# Mutational analysis of an antibody Fv against a Piscinibacter gummiphilus antitoxin-family protein

The target is a protein from Piscinibacter gummiphilus annotated as containing an antitoxin Xre/MbcA/ParS-like toxin-binding domain, and the sequence used may be only one domain of it. The site is largely helical, combining arginine and lysine side chains with small nonpolar patches. All structures are computed, and every change in binding is a prediction rather than a measurement.

Target sequence: MLAQWSRPIILSKIDDRNERMTMRRRMMREIADLAYQLEADRLKAKRWLAGRQLPDFGHRTIVEVVCEGDGEQVLRQLEKHQRLI

Starting Fv: VH: QVQLVQSGGEVKKPGASVKVSCKASGYTFTDYYISWVRQAPGQGLEWMGWINTNSGDTNYEQKFQGRVTMTTDTSTGTAYMELRSLTSDDTAVYYCARGDVLDGGGPYNLGMDVWGQGTTVTVSS VL: DIQLTQSPDSLAVSLGERATINCKSSQSLFNSKYNVNLLAWYQQKPGQPPKLLIYWDLMYESGVPDRFSGSGSGTDFTLTISSLQAEDVAVYYCQQTSSLPFTFGGGTKVDIK

Backbone model:
């Protein structure tokens, strides 16, 4: 009884981690696609994606911001300004 | 248009040397490393080495050390790879590819995003 | 030197089905300075040079279709094609960019069943 009751909790933690990893992957893809759309110079966009330290995000890189769960704010800023930030 | 255009295919005898050229256009040549990668018939990709196009510094995979020389001509934006003492095991397609190293902190590779068309080198007696 | 082992050597997948390609590194590829795994994926079609799909395990090159995704941890990585298309028939290679020499995996040939 108790062991069977505990299984949903363990599966929930694994599912939460998998959902976060999936969400991070999706967010990185969305930011990249928008960056390539906004910046015609593909090399400039790629270097921005990889190395830009975002001033309005405490100089975190895009990977850092996304891994910390704040990727949607980056996406909204890109949409708002219609340029690489 | 960013591209790397390589010299034409070559047939060589064992013991000879080959020098393959790789002409870059559409970007600042000295901002990127050039790597050389070969692929024997029906085989996978083999990284041979790379050259810092700005400094001329090279790093060769150990099995090619002593037989390969990678150089550049920055005035023409051209990279060269010379492989000496050829054997039949050197029959392959040779690719040049550029690799980005992000500025501002340390070297790391953002993958090889532009490749030449390849140069077939056939070594036969 | 870091060795990369890909599996399987080849696989056949029905159109619209999932293809999964594995790459195992002899050493961790995690870079703590940049918080990424230094692993790239390439697609090579017959008679063509390789094409970069993914770098840093999770960064996509421009124009890469949504069905391609990378995932992984330190030493174990996968490339997934969620719904295989005819134009995806190719050999796929992983490459580590963590330390010189920047070695490749042995390749995985993907065909339509």
């Amino acid at each position: 009884m108790l062991a069977q009751w505990s299984r949903p909790i363990i599966l929930s933690k694994i599912d939460d981690r998998n959902e976060r990893m999936t969400m991070r992957r999706r967010m990185m893809r969305e930011i990249a696609d928008l960056a390539y759309q906004l910046e015609a110079d593909r090399l400039k966009a790629k270097r921005w994606l990889a190395g830009r330290q975002l001033p309005d995000f405490g100089h975190r890189t895009i990977v850092e911001v996304v891994c910390e769960g704040d990727g949607e704010q980056v996406l909204r800023q890109l949409e708002k300004h219609q340029r690489l930030i | 248009q960013v591209q790397l255009v390589q010299s034409g295919g070559e047939v060589k005898k064992p013991g000879a040397s080959v020098k393959v050229s790789c002409k870059a256009s559409g970007y600042t040549f000295t901002d990127y490393y050039i790597s050389w990668v070969r692929q024997a018939p029906g085989q996978g990709l083999e990284w041979m080495g790379w050259i810092n196009t700005n400094s001329g510094d090279t790093n060769y995979e150990q099995k090619f050390q002593g037989r390969v020389t990678m150089t550049t001509d920055t005035s023409t934006g051209t990279a060269y790879m010379e492989l000496r003492s050829l054997t039949s095991d050197d029959t392959a397609v040779y690719y040049c590819a550029r690799g980005d190293v992000l500025d501002g902190g340390g070297p790391y590779n953002l993958g090889m995003d532009v490749w030449g068309q390849g140069t077939t080198v056939t070594v036969s007696s | 030197d870091i060795q990369l082992t890909q599996s399987p050597d080849s696989l056949a997948v029905s159109l619209g089905e999932r293809a999964t390609i594995n790459c195992k590194s002899s050493q961790s590829l995690f870079n703590s300075k940049y918080n990424v795994n230094l692993l790239a994926w390439y697609q090579q079609k017959p008679g063509q040079p390789p094409k970069l799909l993914i770098y840093w395990d999770l960064m996509y090159e421009s124009g890469v279709p949504d069905r391609f995704s990378g995932s992984g941890s330190g030493t174990d990585f996968t490339l997934t094609i969620s719904s295989l298309q005819a134009e995806d028939v190719a050999v796929y290679y992983c490459q580590q960019t963590s330390s010189l020499p920047f070695t490749f995996g042995g390749g995985t040939k993907v065909d339509i069943k």

Numbering is sequential along each chain. Binder residues carry the prefix VH or VL, and unprefixed residues belong to the target. Initially, CDR-H3 lies against Lys46, Arg47, Ala50 and Gly51, while CDR-L2 reaches from Met28 to Ala50. Each design is made from, and compared with, the best so far, termed the incumbent.

## 1. VH Asp100→Glu and VL Leu58→Thr

After these mutations, the binder is predicted to show a large loss in affinity. In the incumbent, VH Asp100 forms a salt bridge with Arg47 and VL Leu58 rests against Met28. Glutamate lengthens the acidic side chain, while threonine offers less nonpolar surface. The variant cannot be placed reliably on the target, so its contacts reveal nothing about the cause.

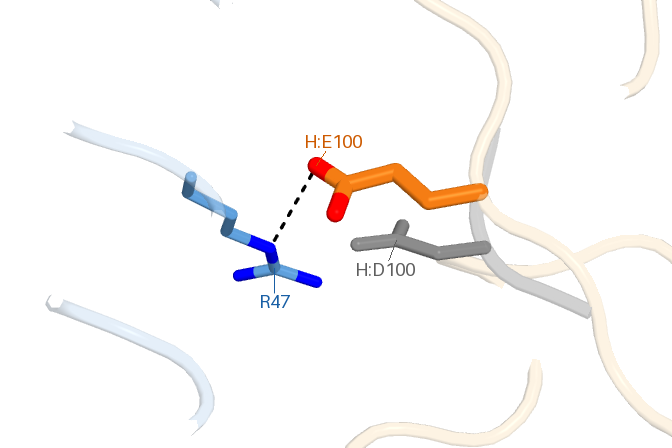
VH Asp100→Glu beside Arg47, with the old side chain gray, the new one orange and target residues blue. Each close-up shows one of several predicted models, with close polar atoms joined by dashes; the description keeps to bonds found in a majority of the models.

## 2. VH Tyr32→Ser

This CDR-H1 variant is predicted to bind more strongly, and becomes the incumbent. VH Tyr32 lies against Leu43, whereas serine makes no persistent contact. Other residues gain instead: VH Asp100 reaches Leu43, VH Asp31 forms a backbone hydrogen bond with Arg47, and VL Asn35 hydrogen-bonds to Glu64. Removing the ring may let the neighbouring loops settle closer to the target.

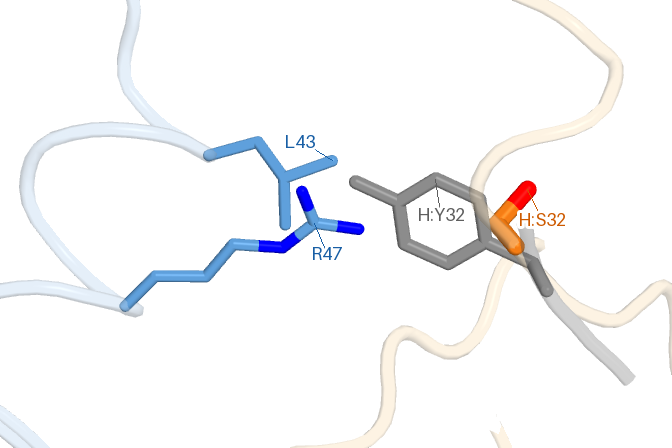
VH Tyr32→Ser with target Leu43 and Arg47.

## 3. VL Met59→Leu and VL Glu61→Asp

Of the incumbent and this CDR-L2 variant, the better predicted binder is the variant, which is carried forward. VL Leu59 contacts Ala50 in place of Met28 and Leu49. The shorter VL Asp61 keeps the salt bridge to Arg42 but gives up Lys46. Meanwhile, VH Leu102 gains Arg47 and VL Leu58 gains Val63. The more compact pair may improve the overall fit, although neither mutation can be credited alone.

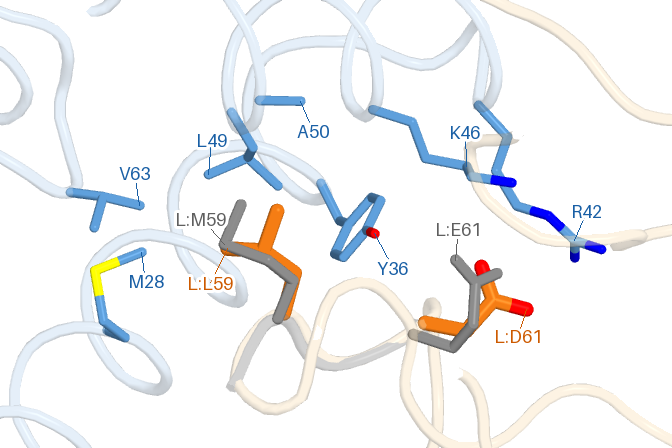
VL Met59→Leu and VL Glu61→Asp with target Met28, Arg42, Lys46, Leu49 and Ala50.

## 4. VH Asp113→Phe and VL Trp56→Ile

In the prediction, this pair underperforms the incumbent by a wide margin. VH Phe113 lies against Leu43 and Lys46 but cannot reproduce the aspartate's salt bridges to Arg42 and Lys46. VL Ile56 only grazes Ala50, which the broad tryptophan ring covers, and VH Leu102 loses Arg47 and Gly51. Either the lost charge or the thinner packing could be responsible.

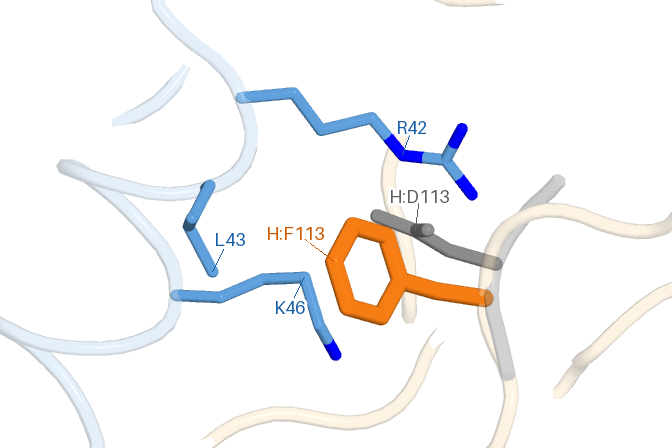
VH Asp113→Phe with target Arg42, Leu43 and Lys46.

## 5. VH Gly99→Ala, VH Pro107→Lys and VL Tyr60→Pro

With these mutations, computed affinity increases, and the design becomes the incumbent. Neither VH position contacts the target consistently, before or after. VL Pro60 preserves the contact with Arg29 and the backbone hydrogen bond to Tyr36, and adds Ala32. VL Tyr55 gains a hydrogen bond to Tyr36 and VL Leu59 reaches Met28, although VL Asp57 loses Arg25. Proline may steady CDR-L2, but indirect effects of the VH mutations remain possible.

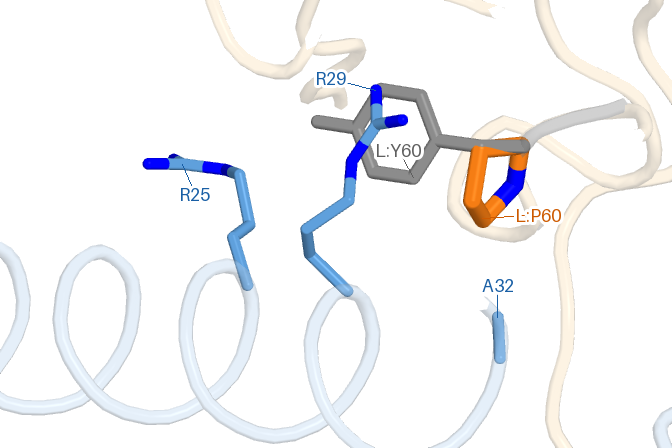
VL Tyr60→Pro with target Arg25, Arg29 and Ala32.

## 6. VL Pro60→Leu

Under this mutation, the interface is expected to become weaker. Leucine retains Arg29 and the backbone bond to Tyr36 but loses Ala32, and the hydrogen bond from VL Tyr55 to Tyr36 disappears. Proline's compact ring appears to suit this position better than a flexible, branched side chain. The incumbent stands.

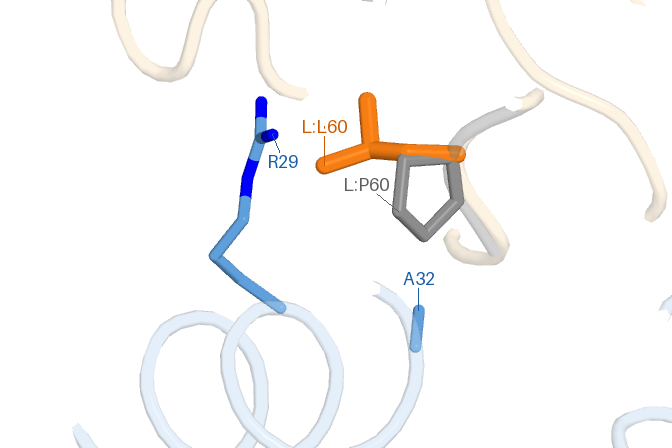
VL Pro60→Leu with target Arg29 and Ala32.

## 7. VH Asp113→Tyr and VL Tyr34→Phe

After these mutations, the binder shows approximate parity with the incumbent in predicted affinity, and does not replace it. VH Tyr113 rests against Arg42 without either salt bridge, but VH Asp100 and VL Asp61 now pair with Lys46, perhaps compensating. VL Phe34 remains as peripheral as the tyrosine. An aromatic residue can thus be tolerated at VH 113, which casts suspicion on VL Trp56→Ile in design 4 without isolating it.

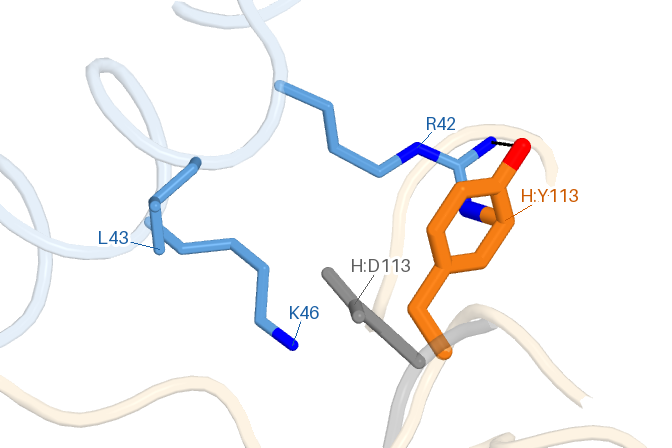
VH Asp113→Tyr with target Arg42, Leu43 and Lys46.

## 8. VL Tyr55→Ser

This framework variant is expected to bind less strongly and is set aside. VL Tyr55 both hydrogen-bonds to Tyr36 and lies along Lys46, whereas serine offers only a hydrogen bond to Lys46. That lysine gains a salt bridge with VL Asp61 but loses one with VH Asp113, along with its backbone bond to VH Leu110. The ring seems to hold Lys46 where both chains can engage it.

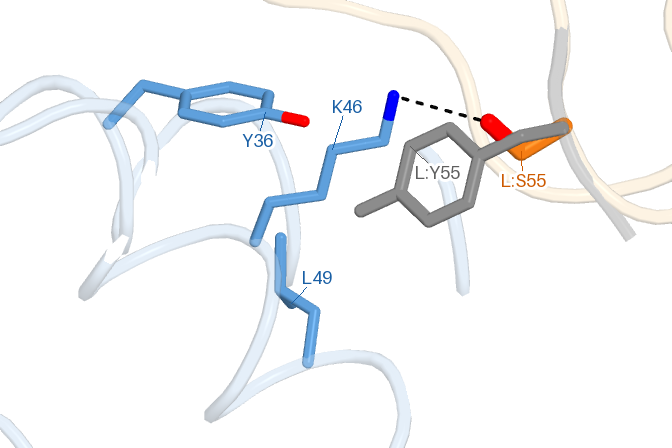
VL Tyr55→Ser with target Tyr36, Lys46 and Leu49.

## 9. VH Asp100→Tyr, VH Leu102→Phe and VL Pro60→Ile

Of the two designs, the incumbent is by far the better predicted binder. VH Tyr100 reduces the Arg47 salt bridge to a hydrogen bond, and VH Phe102 keeps Ala50 and Gly51 but loses Arg47. VL Ile60, like leucine, loses Ala32, and the bond between VL Tyr55 and Tyr36 again disappears. New salt bridges elsewhere apparently do not compensate, though the loss cannot be apportioned among the mutations.

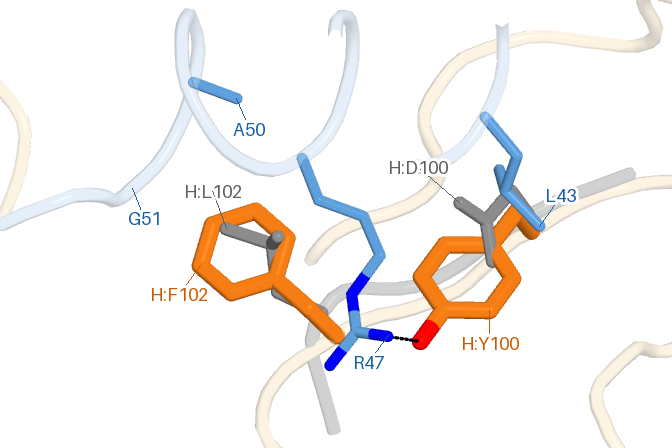
VH Asp100→Tyr and VH Leu102→Phe with target Leu43, Arg47, Ala50 and Gly51.

## 10. VL Asp61→Glu

In the prediction, this reversion roughly matches the incumbent, which is retained. The longer glutamate pairs with Lys46 as well as Arg42, but VH Leu110 loses its backbone bond to Lys46 and its contact with Arg47. These changes may cancel. Either acid serves here, hinting that VL Met59→Leu mattered more in design 3, although the background has since changed.

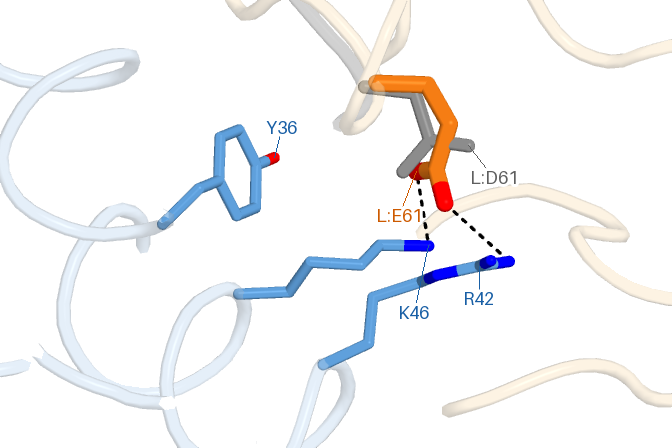
VL Asp61→Glu with target Tyr36, Arg42 and Lys46.

## 11. VL Tyr55→Leu, VL Pro60→Thr and VL Asp61→Leu

With these mutations, computed affinity falls far below that of the incumbent. VL Leu55 cannot hydrogen-bond to Tyr36 and only skims Lys46 and Ala50. VL Thr60 loses Ala32, while VL Leu61 exchanges the Arg42 salt bridge for nonpolar contact with Lys46. The loss agrees with designs 6 and 8, and removing an acid from this basic patch may add to it.

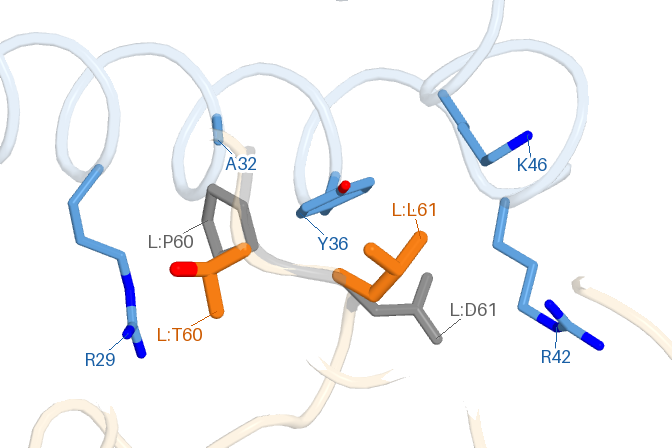
VL Pro60→Thr and VL Asp61→Leu with target Arg29, Ala32, Tyr36, Arg42 and Lys46.

## 12. VL Ser62→Ala

Under this mutation, the modelled interface becomes neither appreciably stronger nor weaker. Alanine sits against Tyr36 and Arg42 just as serine does, suggesting that the hydroxyl contributes little. The incumbent keeps serine.

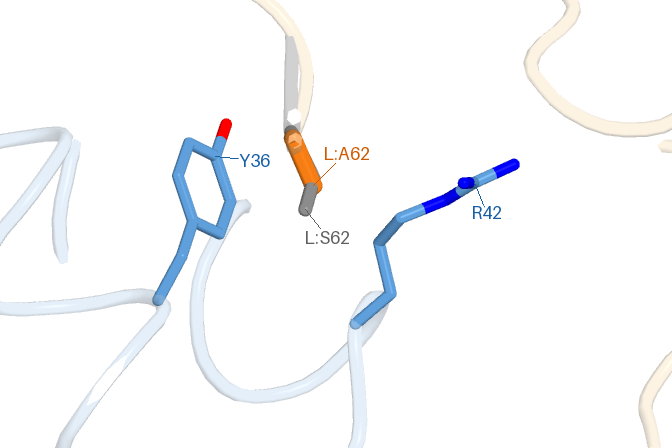
VL Ser62→Ala with target Tyr36 and Arg42.

## 13. VL Pro60→Tyr and VL Ser98→Tyr

After these mutations, predicted affinity is about level with that of the incumbent, which stays. VL Tyr60 keeps Arg29 and Tyr36 but loses Ala32, and VL 98, in CDR-L3, makes no lasting contact as either residue. VL Tyr55 gains a bond to the Lys46 backbone, while VH Asp113 loses its Arg42 salt bridge. The Ala32 contact therefore seems dispensable in this combination, and proline alone may not explain design 5.

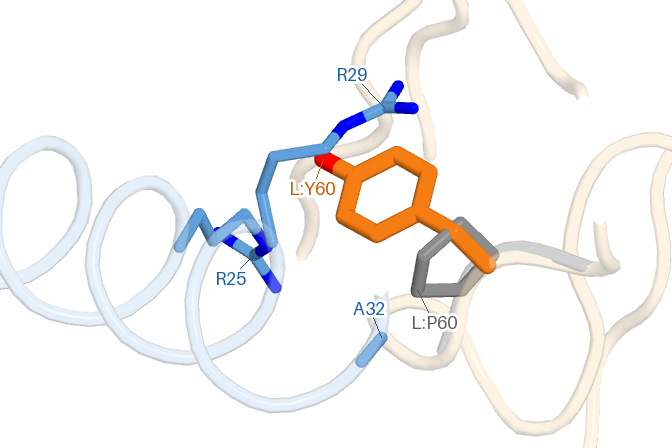
VL Pro60→Tyr with target Arg25, Arg29 and Ala32.

## 14. VL Leu59→Phe

This variant is predicted to bind about as strongly as the incumbent and is not adopted. Phenylalanine keeps Met28 and Ala50 and extends to Leu49 and Val63. The nonpolar patch accommodates the ring, but the contacts do not explain why wider coverage brings no gain.

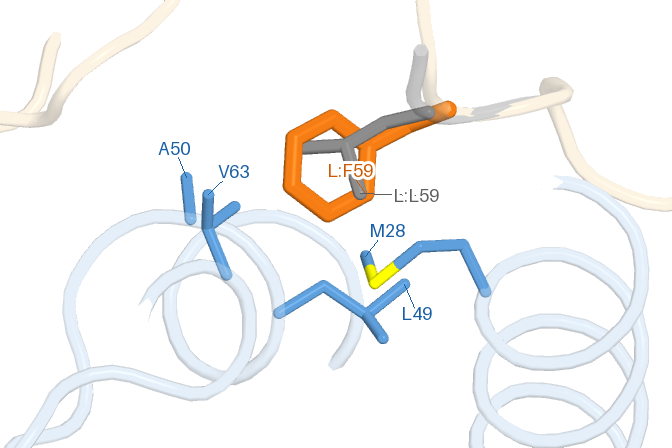
VL Leu59→Phe with target Met28, Leu49, Ala50 and Val63.

## 15. VL Phe30→Tyr, VL Asn35→Gly and VL Leu38→Ala

Of the incumbent and this CDR-L1 variant, the better predicted binder is the incumbent. VL Gly35 loses the asparagine's hydrogen bond to Glu64 and merely brushes Val63. VL 30 and VL 38 have no stable target contact in either design. The missing bond is a plausible cause, but altered loop support or flexibility could also contribute.

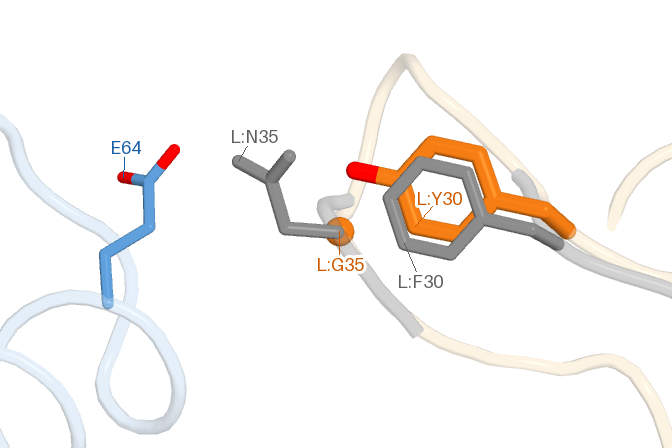
VL Asn35→Gly and VL Phe30→Tyr with target Glu64.

## The final design and what the target favors

The best design overall is design 5. It carries VH Tyr32→Ser, Gly99→Ala and Pro107→Lys together with VL Met59→Leu, Tyr60→Pro and Glu61→Asp. It is predicted to bind far better than the starting Fv, and its interface is modelled with confidence.

Final Fv: VH: QVQLVQSGGEVKKPGASVKVSCKASGYTFTDSYISWVRQAPGQGLEWMGWINTNSGDTNYEQKFQGRVTMTTDTSTGTAYMELRSLTSDDTAVYYCARADVLDGGGKYNLGMDVWGQGTTVTVSS VL: DIQLTQSPDSLAVSLGERATINCKSSQSLFNSKYNVNLLAWYQQKPGQPPKLLIYWDLLPDSGVPDRFSGSGSGTDFTLTISSLQAEDVAVYYCQQTSSLPFTFGGGTKVDIK

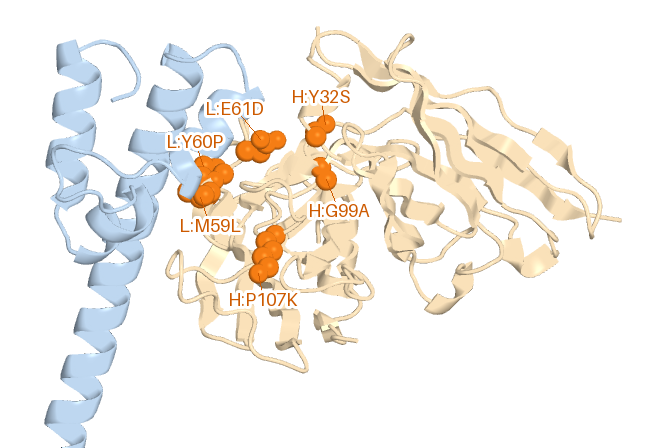
The final complex, with the target pale blue, the binder pale orange and side chains that differ from the start as orange spheres.

The predictions favor acidic side chains facing Arg42, Lys46 and Arg47. Aspartate is worth keeping at VH 100, although both replacements came with other mutations. VL 61 accepts either acid, and VH Asp113 appears replaceable when other acids take up Lys46. Tyrosine at VL 55, spanning Tyr36 and Lys46, and serine rather than tyrosine at VH 32 each have support from a single mutation.

Around Met28, Ala50 and Gly51, the models favor nonpolar cover from VL Trp56, VL Leu58, VH Leu102 and either leucine or phenylalanine at VL 59. Proline, or possibly tyrosine, suits VL 60, serine or alanine suits VL 62, and VL Asn35 supplies a polar partner for Glu64. The predictions argue against shrinking VL Tyr55 or placing leucine at VL 60 and, less certainly, against other branched residues there or the removal of VL Trp56 or VL Asn35.